An arginine on a strand of the target, the protein with UniProt accession A8XHQ1, forms a salt bridge with the first helix of an 87-residue minibinder. Nearby, the binder's second strand pairs with the target's backbone.

Target sequence: MVQIWQMEPYPCGDPRLPHHLFPPKKITPDELSKRTGTLYWKLDTLDQVALAKRLTTLKLEHNFKKEDIFTLDAETTANFDDKIEELFEESSVPFEQARMIIEGSAYYDVEDKNGQWVRIFCEYGDLILIPSNTCFRFTTTPKNFVKMRRFYKEEEGN

Starting binder: SKTYRIEIRIEFDSPLEALEKAEIFLIKLAEIAREHGLTIRVEIRETEDGKIEIRFEIEGVSEEVAREIAELIREYFPDAEVEIRKE

Computed backbone of the complex, before any changes:
Amino acid sequence: MVQIWQMEPYPCGDPRLPHHLFPPKKITPDELSKRTGTLYWKLDTLDQVALAKRLTTLKLEHNFKKEDIFTLDAETTANFDDKIEELFEESSVPFEQARMIIEGSAYYDVEDKNGQWVRIFCEYGDLILIPSNTCFRFTTTPKNFVKMRRFYKEEEGN
Amino acid sequence: SKTYRIEIRIEFDSPLEALEKAEIFLIKLAEIAREHGLTIRVEIRETEDGKIEIRFEIEGVSEEVAREIAELIREYFPDAEVEIRKE
Repeated sequence: MVQIWQMEPYPCGDPRLPHHLFPPKKITPDELSKRTGTLYWKLDTLDQVALAKRLTTLKLEHNFKKEDIFTLDAETTANFDDKIEELFEESSVPFEQARMIIEGSAYYDVEDKNGQWVRIFCEYGDLILIPSNTCFRFTTTPKNFVKMRRFYKEEEGN
Repeated sequence: SKTYRIEIRIEFDSPLEALEKAEIFLIKLAEIAREHGLTIRVEIRETEDGKIEIRFEIEGVSEEVAREIAELIREYFPDAEVEIRKE
């Protein structure tokens, strides 16, 4: 079951901590979609044929033509602290994107239309789709390790 | 130490078959990448004659890992065009 929660309004300190409200306010995938347009699926990674068909359908439906495999690991990534800080900067792009966690864990934060932030705790087999022009940011959990597949439409030049 | 860049190009007649077969290969390649910290990029495009080309780009591989990837390519795409360059 995916964990999604309302973030505290002014998260201070280490972004890799949960930063939920007190008490925590959990959010369903349906509420995430209604507030931010962000979609969530849990994929069955044990059945590789079914996984391949599911991802193939996703790529056709959304016209994803580019992807990479991205690793962030405090033990092996050069300049990890600088890189994690850079990745937590708010970003918005004029096309939709998807992320699938294949190892480890990460947080994806998305901003809703009222300027409130929702945090998605992404783990193995989780797939999210972030709509165009949605402000988002990324960090790991305190485990400082994630490997994910990132899906893009045709990117603009450099 | 020496590292290599591998480029793989595969053509298909059908987008559905191409993406499904490439996805199975990507799942297996991701398992290899987990152990070795590989950077992998994939691009899909339509060729001038209407076929679907999928291009894989793998960087920073050792000679041993390059051989492992070559065996996987031979298993899944024996007719793929493969270019290996020393970095």

All structures and binding changes here are computed predictions, not experimental observations. Mutations are always in the binder, and each trial is compared with the incumbent, the best design so far.

## Trial 1

Problem: What are K21A and I24L, in the first helix, likely to do to binding?

Solution: Likely nothing, by prediction. Leucine at 24 rests against target A52 just as isoleucine does, and position 21 has no lasting contact either way. The starting design remains the incumbent.

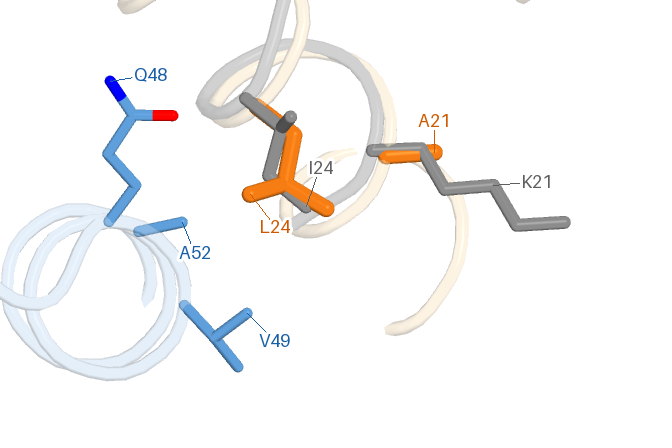
I24L and K21A with target Q48, V49 and A52, showing old side chains in gray, new ones in orange and target residues in blue. In every panel, a dashed line is a polar contact in that particular model; the text counts only contacts that most of the models share.

## Trial 2

Problem: Do L19F and I24L leave the target bound more firmly than the incumbent does?

Solution: Yes, more firmly, as modelled. In the first helix, F19 keeps leucine's contacts with target K59 and L60 but gives up its packing and backbone hydrogen bond to T56. L24 stays on target A52, and binder I44 gains packing against target K65. The aromatic ring may suit the nonpolar parts of its neighbors, though neither mutation is tested alone. Both carry forward.

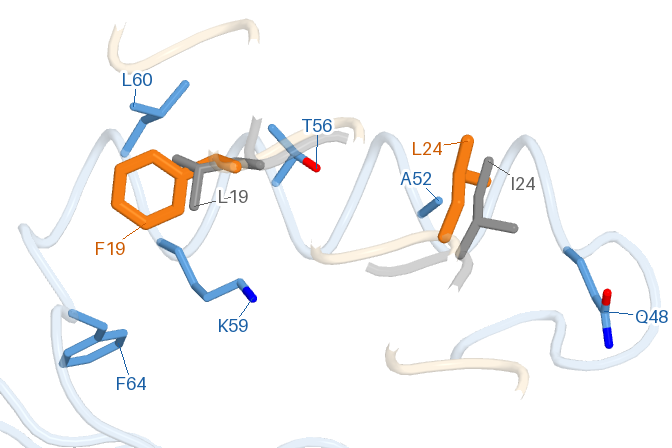
L19F and I24L with target Q48, A52, T56, K59, L60 and F64.

## Trial 3

Problem: Does F19L with L72F improve binding?

Solution: No, it makes predicted binding worse. Position 19 keeps target L60 and trades K59 for T56, which binder E20 also picks up. Position 72, in the second helix, has no stable contact before or after. Losing the ring is a plausible cause, but L72F may contribute.

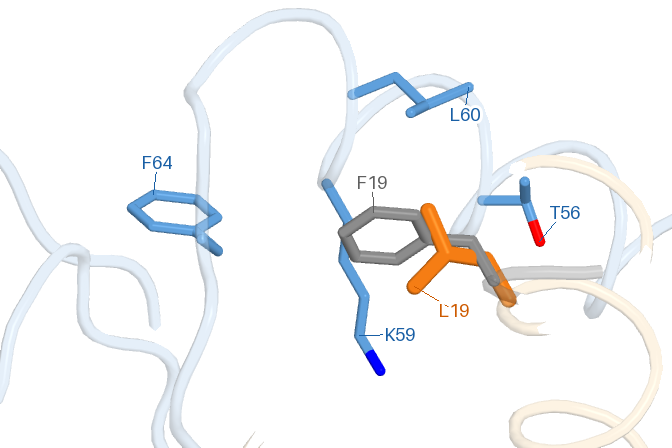
F19L with target T56, K59, L60 and F64.

## Trial 4

Problem: Is F19L with L72R a gain or a loss for binding?

Solution: Seemingly a loss, though the prediction is uncertain. L19 retains only target L60, and R72, like the leucine it replaces, finds no regular partner. Binder E20 gains target K53 and T56, and L24 gains target Q48, apparently without compensating. The incumbent keeps F19.

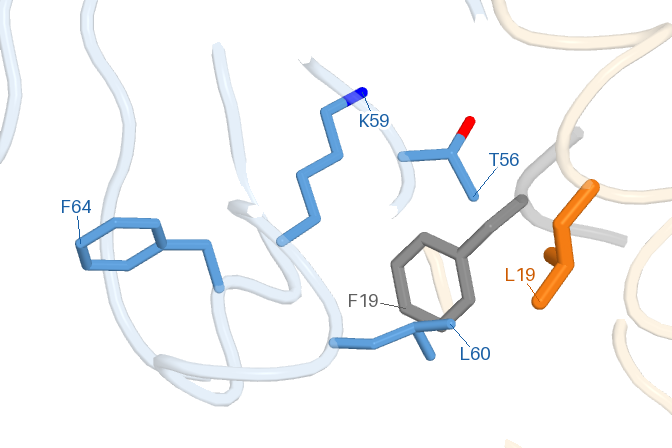
F19L beside target T56, K59, L60 and F64.

## Trial 5

Problem: Do L26M, R41K and E46T leave binding unchanged?

Solution: No, computed binding goes up. L26, in the first helix, only grazes target K59, E67 and R149, whereas methionine settles against E67 and I69, perhaps because its longer, flexible chain reaches that strand. On the binder's second strand, position 41 still skims target E67 and D68, position 46 stays unengaged, and V42 loses its packing against target E67. All three mutations carry forward and share the credit.

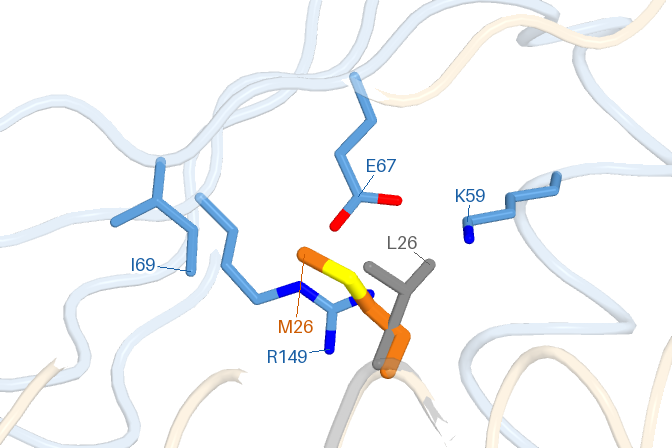
L26M with target K59, E67, I69 and R149.

## Trial 6

Problem: Does combining F19L, M26L, T39V, K41R and T46E represent an improvement?

Solution: Yes, a slight predicted improvement. F19, by now resting on target T56, becomes a leucine on target L60. Position 26 exchanges target E67 and I69 for R149, and L24 shifts from target A52 to Q48. Second-strand positions 39, 41 and 46 make little or no contact, and nothing clearly explains the gain. The new incumbent is the starting sequence plus I24L and T39V.

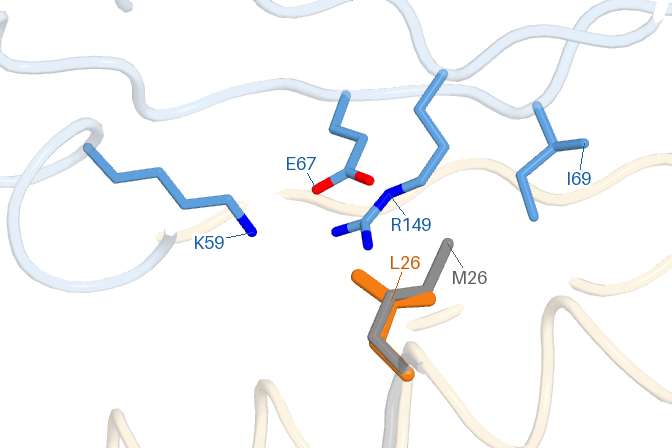
M26L with target K59, E67, I69 and R149.

## Trial 7

Problem: What is V39K likely to do to binding?

Solution: Likely diminish it greatly, according to the prediction. V39 has no consistent target contact, and the lysine variant cannot be placed reliably, so contacts offer no explanation. Position 39 adjoins binder I40, which pairs with target I69. Lysine might support that strand less well than valine, or bring unwelcome charge near a lysine-rich site. V39 stays.

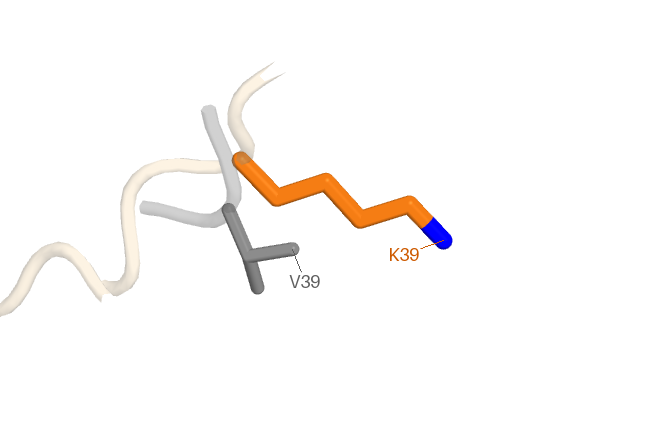
V39K, with the old binder laid onto the new pose.

## Trial 8

Problem: Do the second-strand mutations V39T and R45Y leave the target more firmly bound?

Solution: No, less firmly, as modelled. T39 merely brushes target I69, and position 45 remains unengaged. Binder A33 gains a backbone hydrogen bond to target K147, but binder E20, L26 and R34 lose their packing against target K53, R149 and K147, respectively. The cost may therefore be indirect, through a shift of the helix.

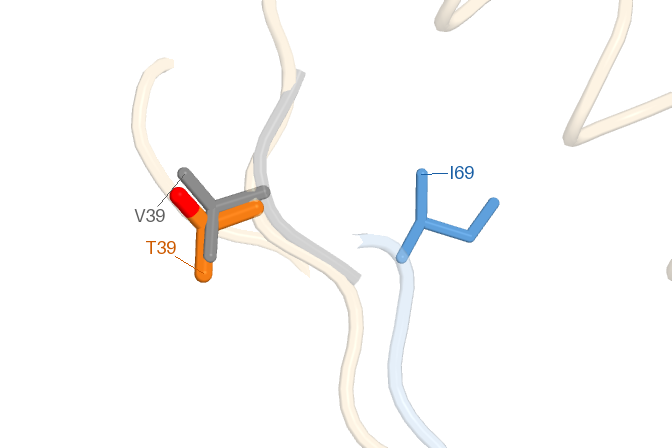
V39T with target I69.

## Trial 9

Problem: Does S14D with V39T improve binding?

Solution: No, binding is predicted to worsen. Neither loop position 14 nor position 39 holds the target before or after. Binder L19 gains target T56, and E43 forms a salt bridge with target K66. Meanwhile, L24 moves from target Q48 to A52, and binder E20 and L26 again release target K53 and R149. V39T, shared with the previous trial, is a suspect but is not isolated.

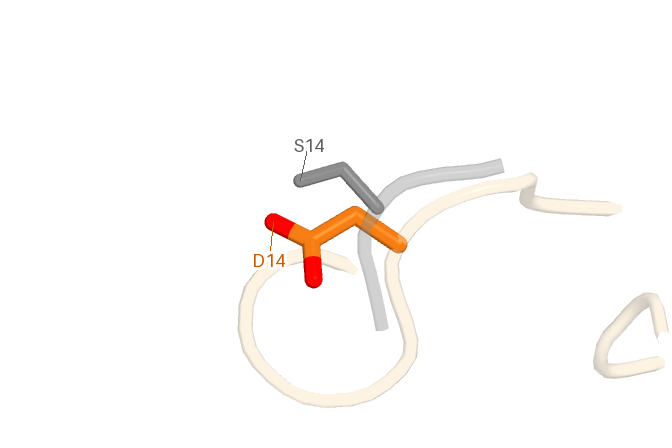
S14D in the binder.

## Trial 10

Problem: Is L26M with E57T a gain or a loss for binding?

Solution: A predicted gain. Methionine leaves target R149 and again lies against E67 and I69, while binder L24 regains target A52. Position 57, on the third strand, has no lasting contact either way. The echo of trial 5 suggests that methionine fits here, although E57T may help and trial 6 gains slightly while removing it. Both mutations carry forward.

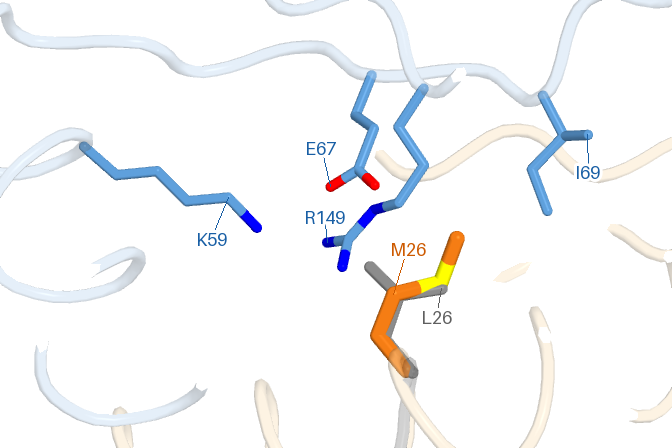
L26M beside target K59, E67, I69 and R149.

## Trial 11

Problem: Does A30V, in the first helix, leave binding unchanged?

Solution: Yes, essentially unchanged in the prediction. Alanine scarcely reaches target I69 and I102, while the larger valine presses against I102 and R149. Binder R34 trades packing on target I102 for Y124, L24 loses target A52, and M26 loses target E67. The gains and losses appear to cancel, and A30 stays.

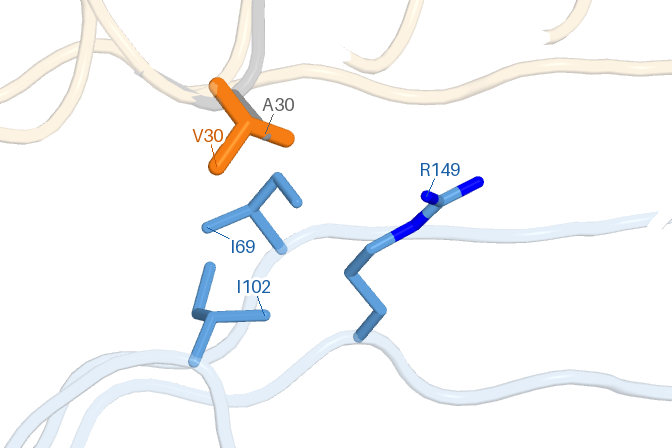
A30V with target I69, I102 and R149.

## Trial 12

Problem: Does A30V with R55T represent an improvement?

Solution: No; computed binding is neither better nor worse. Here valine only skims target I69, I102 and R149, and third-strand position 55 stays out of steady contact. Binder V42 gains packing against target E67, but binder L24, M26 and R34 lose the same contacts as in trial 11. The incumbent stands.

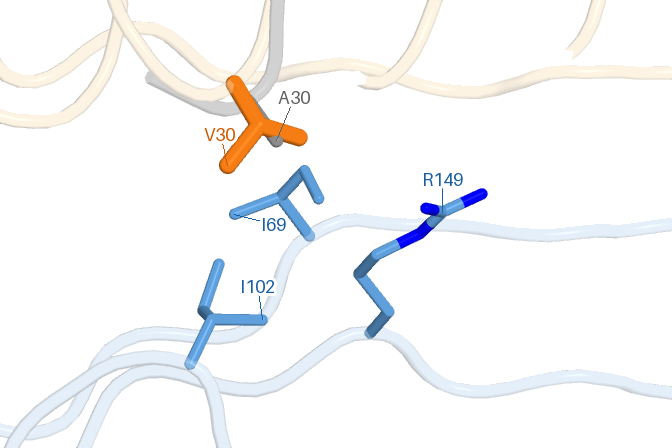
A30V beside target I69, I102 and R149.

## Trial 13

Problem: What are M26F, V39T and T57E likely to do to binding?

Solution: They are expected to diminish it. F26 keeps target E67 and I69 and adds R149, while positions 39 and 57 remain unengaged. Binder V42 gains packing against target E67, and R34 loses its packing against target I102. The rigid ring may fit less well, but V39T also appears in earlier losses, so the cause is unresolved.

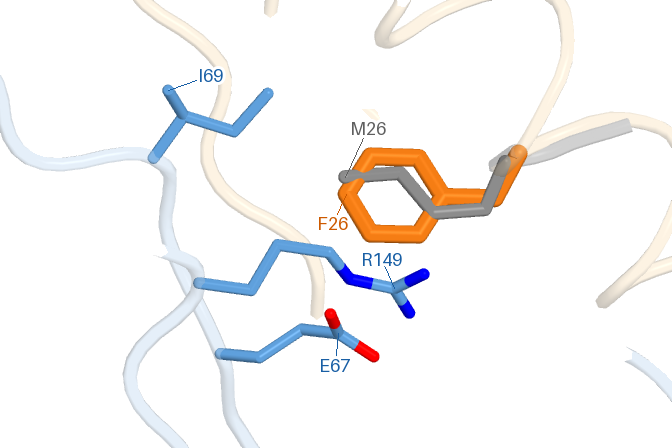
M26F with target E67, I69 and R149.

## Trial 14

Problem: Do L19Q and E23W, in the first helix, leave the target more firmly bound?

Solution: No, far less firmly, by prediction. In the incumbent, L19 touches target L60. E23 lies against target A52 and L55 and forms salt bridges with K59 and R149, despite the like charge of target E67 nearby. The variant has no dependable bound arrangement. Tryptophan cannot form those bridges, and glutamine makes a nonpolar contact polar, so either or both could be responsible.

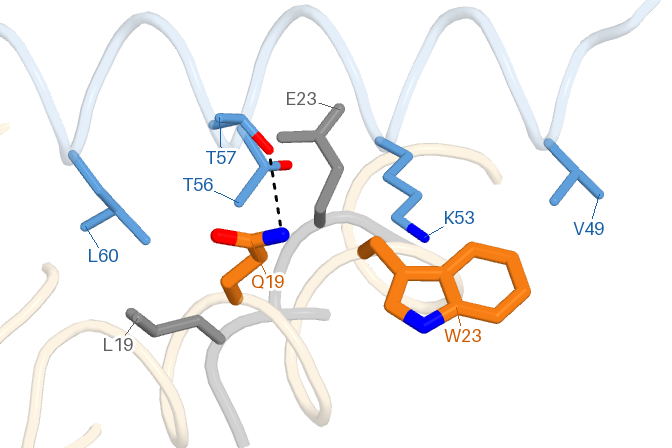
E23W and L19Q with target V49, K53, T56, T57 and L60, the old binder laid onto the new pose.

## What the target wants

The best design comes from trial 10. It carries I24L, L26M, T39V and E57T, has a confidently modelled interface, and is predicted to bind far better than the start.

Final binder: SKTYRIEIRIEFDSPLEALEKAELFMIKLAEIAREHGLVIRVEIRETEDGKIEIRFTIEGVSEEVAREIAELIREYFPDAEVEIRKE

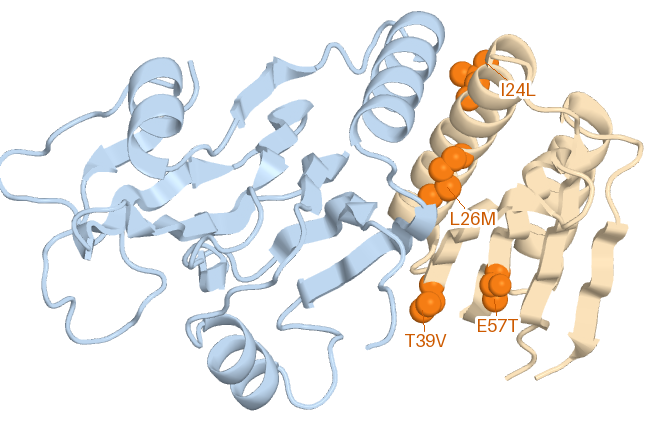
The final complex, with the target in pale blue, the binder in pale orange and side chains that differ from the start as orange spheres.

The predictions favor a paired strand beside a closely packed helix. Binder I40, V42 and I44 form backbone hydrogen bonds with target I69, E67 and K65. Along the helix, nonpolar L19 meets target L60, L24 and I27 cover target Q48 and A52, and flexible M26 reaches target E67 and I69. Leucine and phenylalanine each appear at 19 in improved designs. Among the polar residues, acidic E23 bridges target K59 and R149, binder K28 and E31 hydrogen-bond to target Q48, and R34 bonds to the backbone of target I102.

The predictions also favor valine at 39, although it has no steady target contact. They weigh heavily against lysine there and against L19Q with E23W, and more tentatively against returning to threonine at 39 or placing phenylalanine at 26. Enlarging A30 to valine brings no predicted benefit.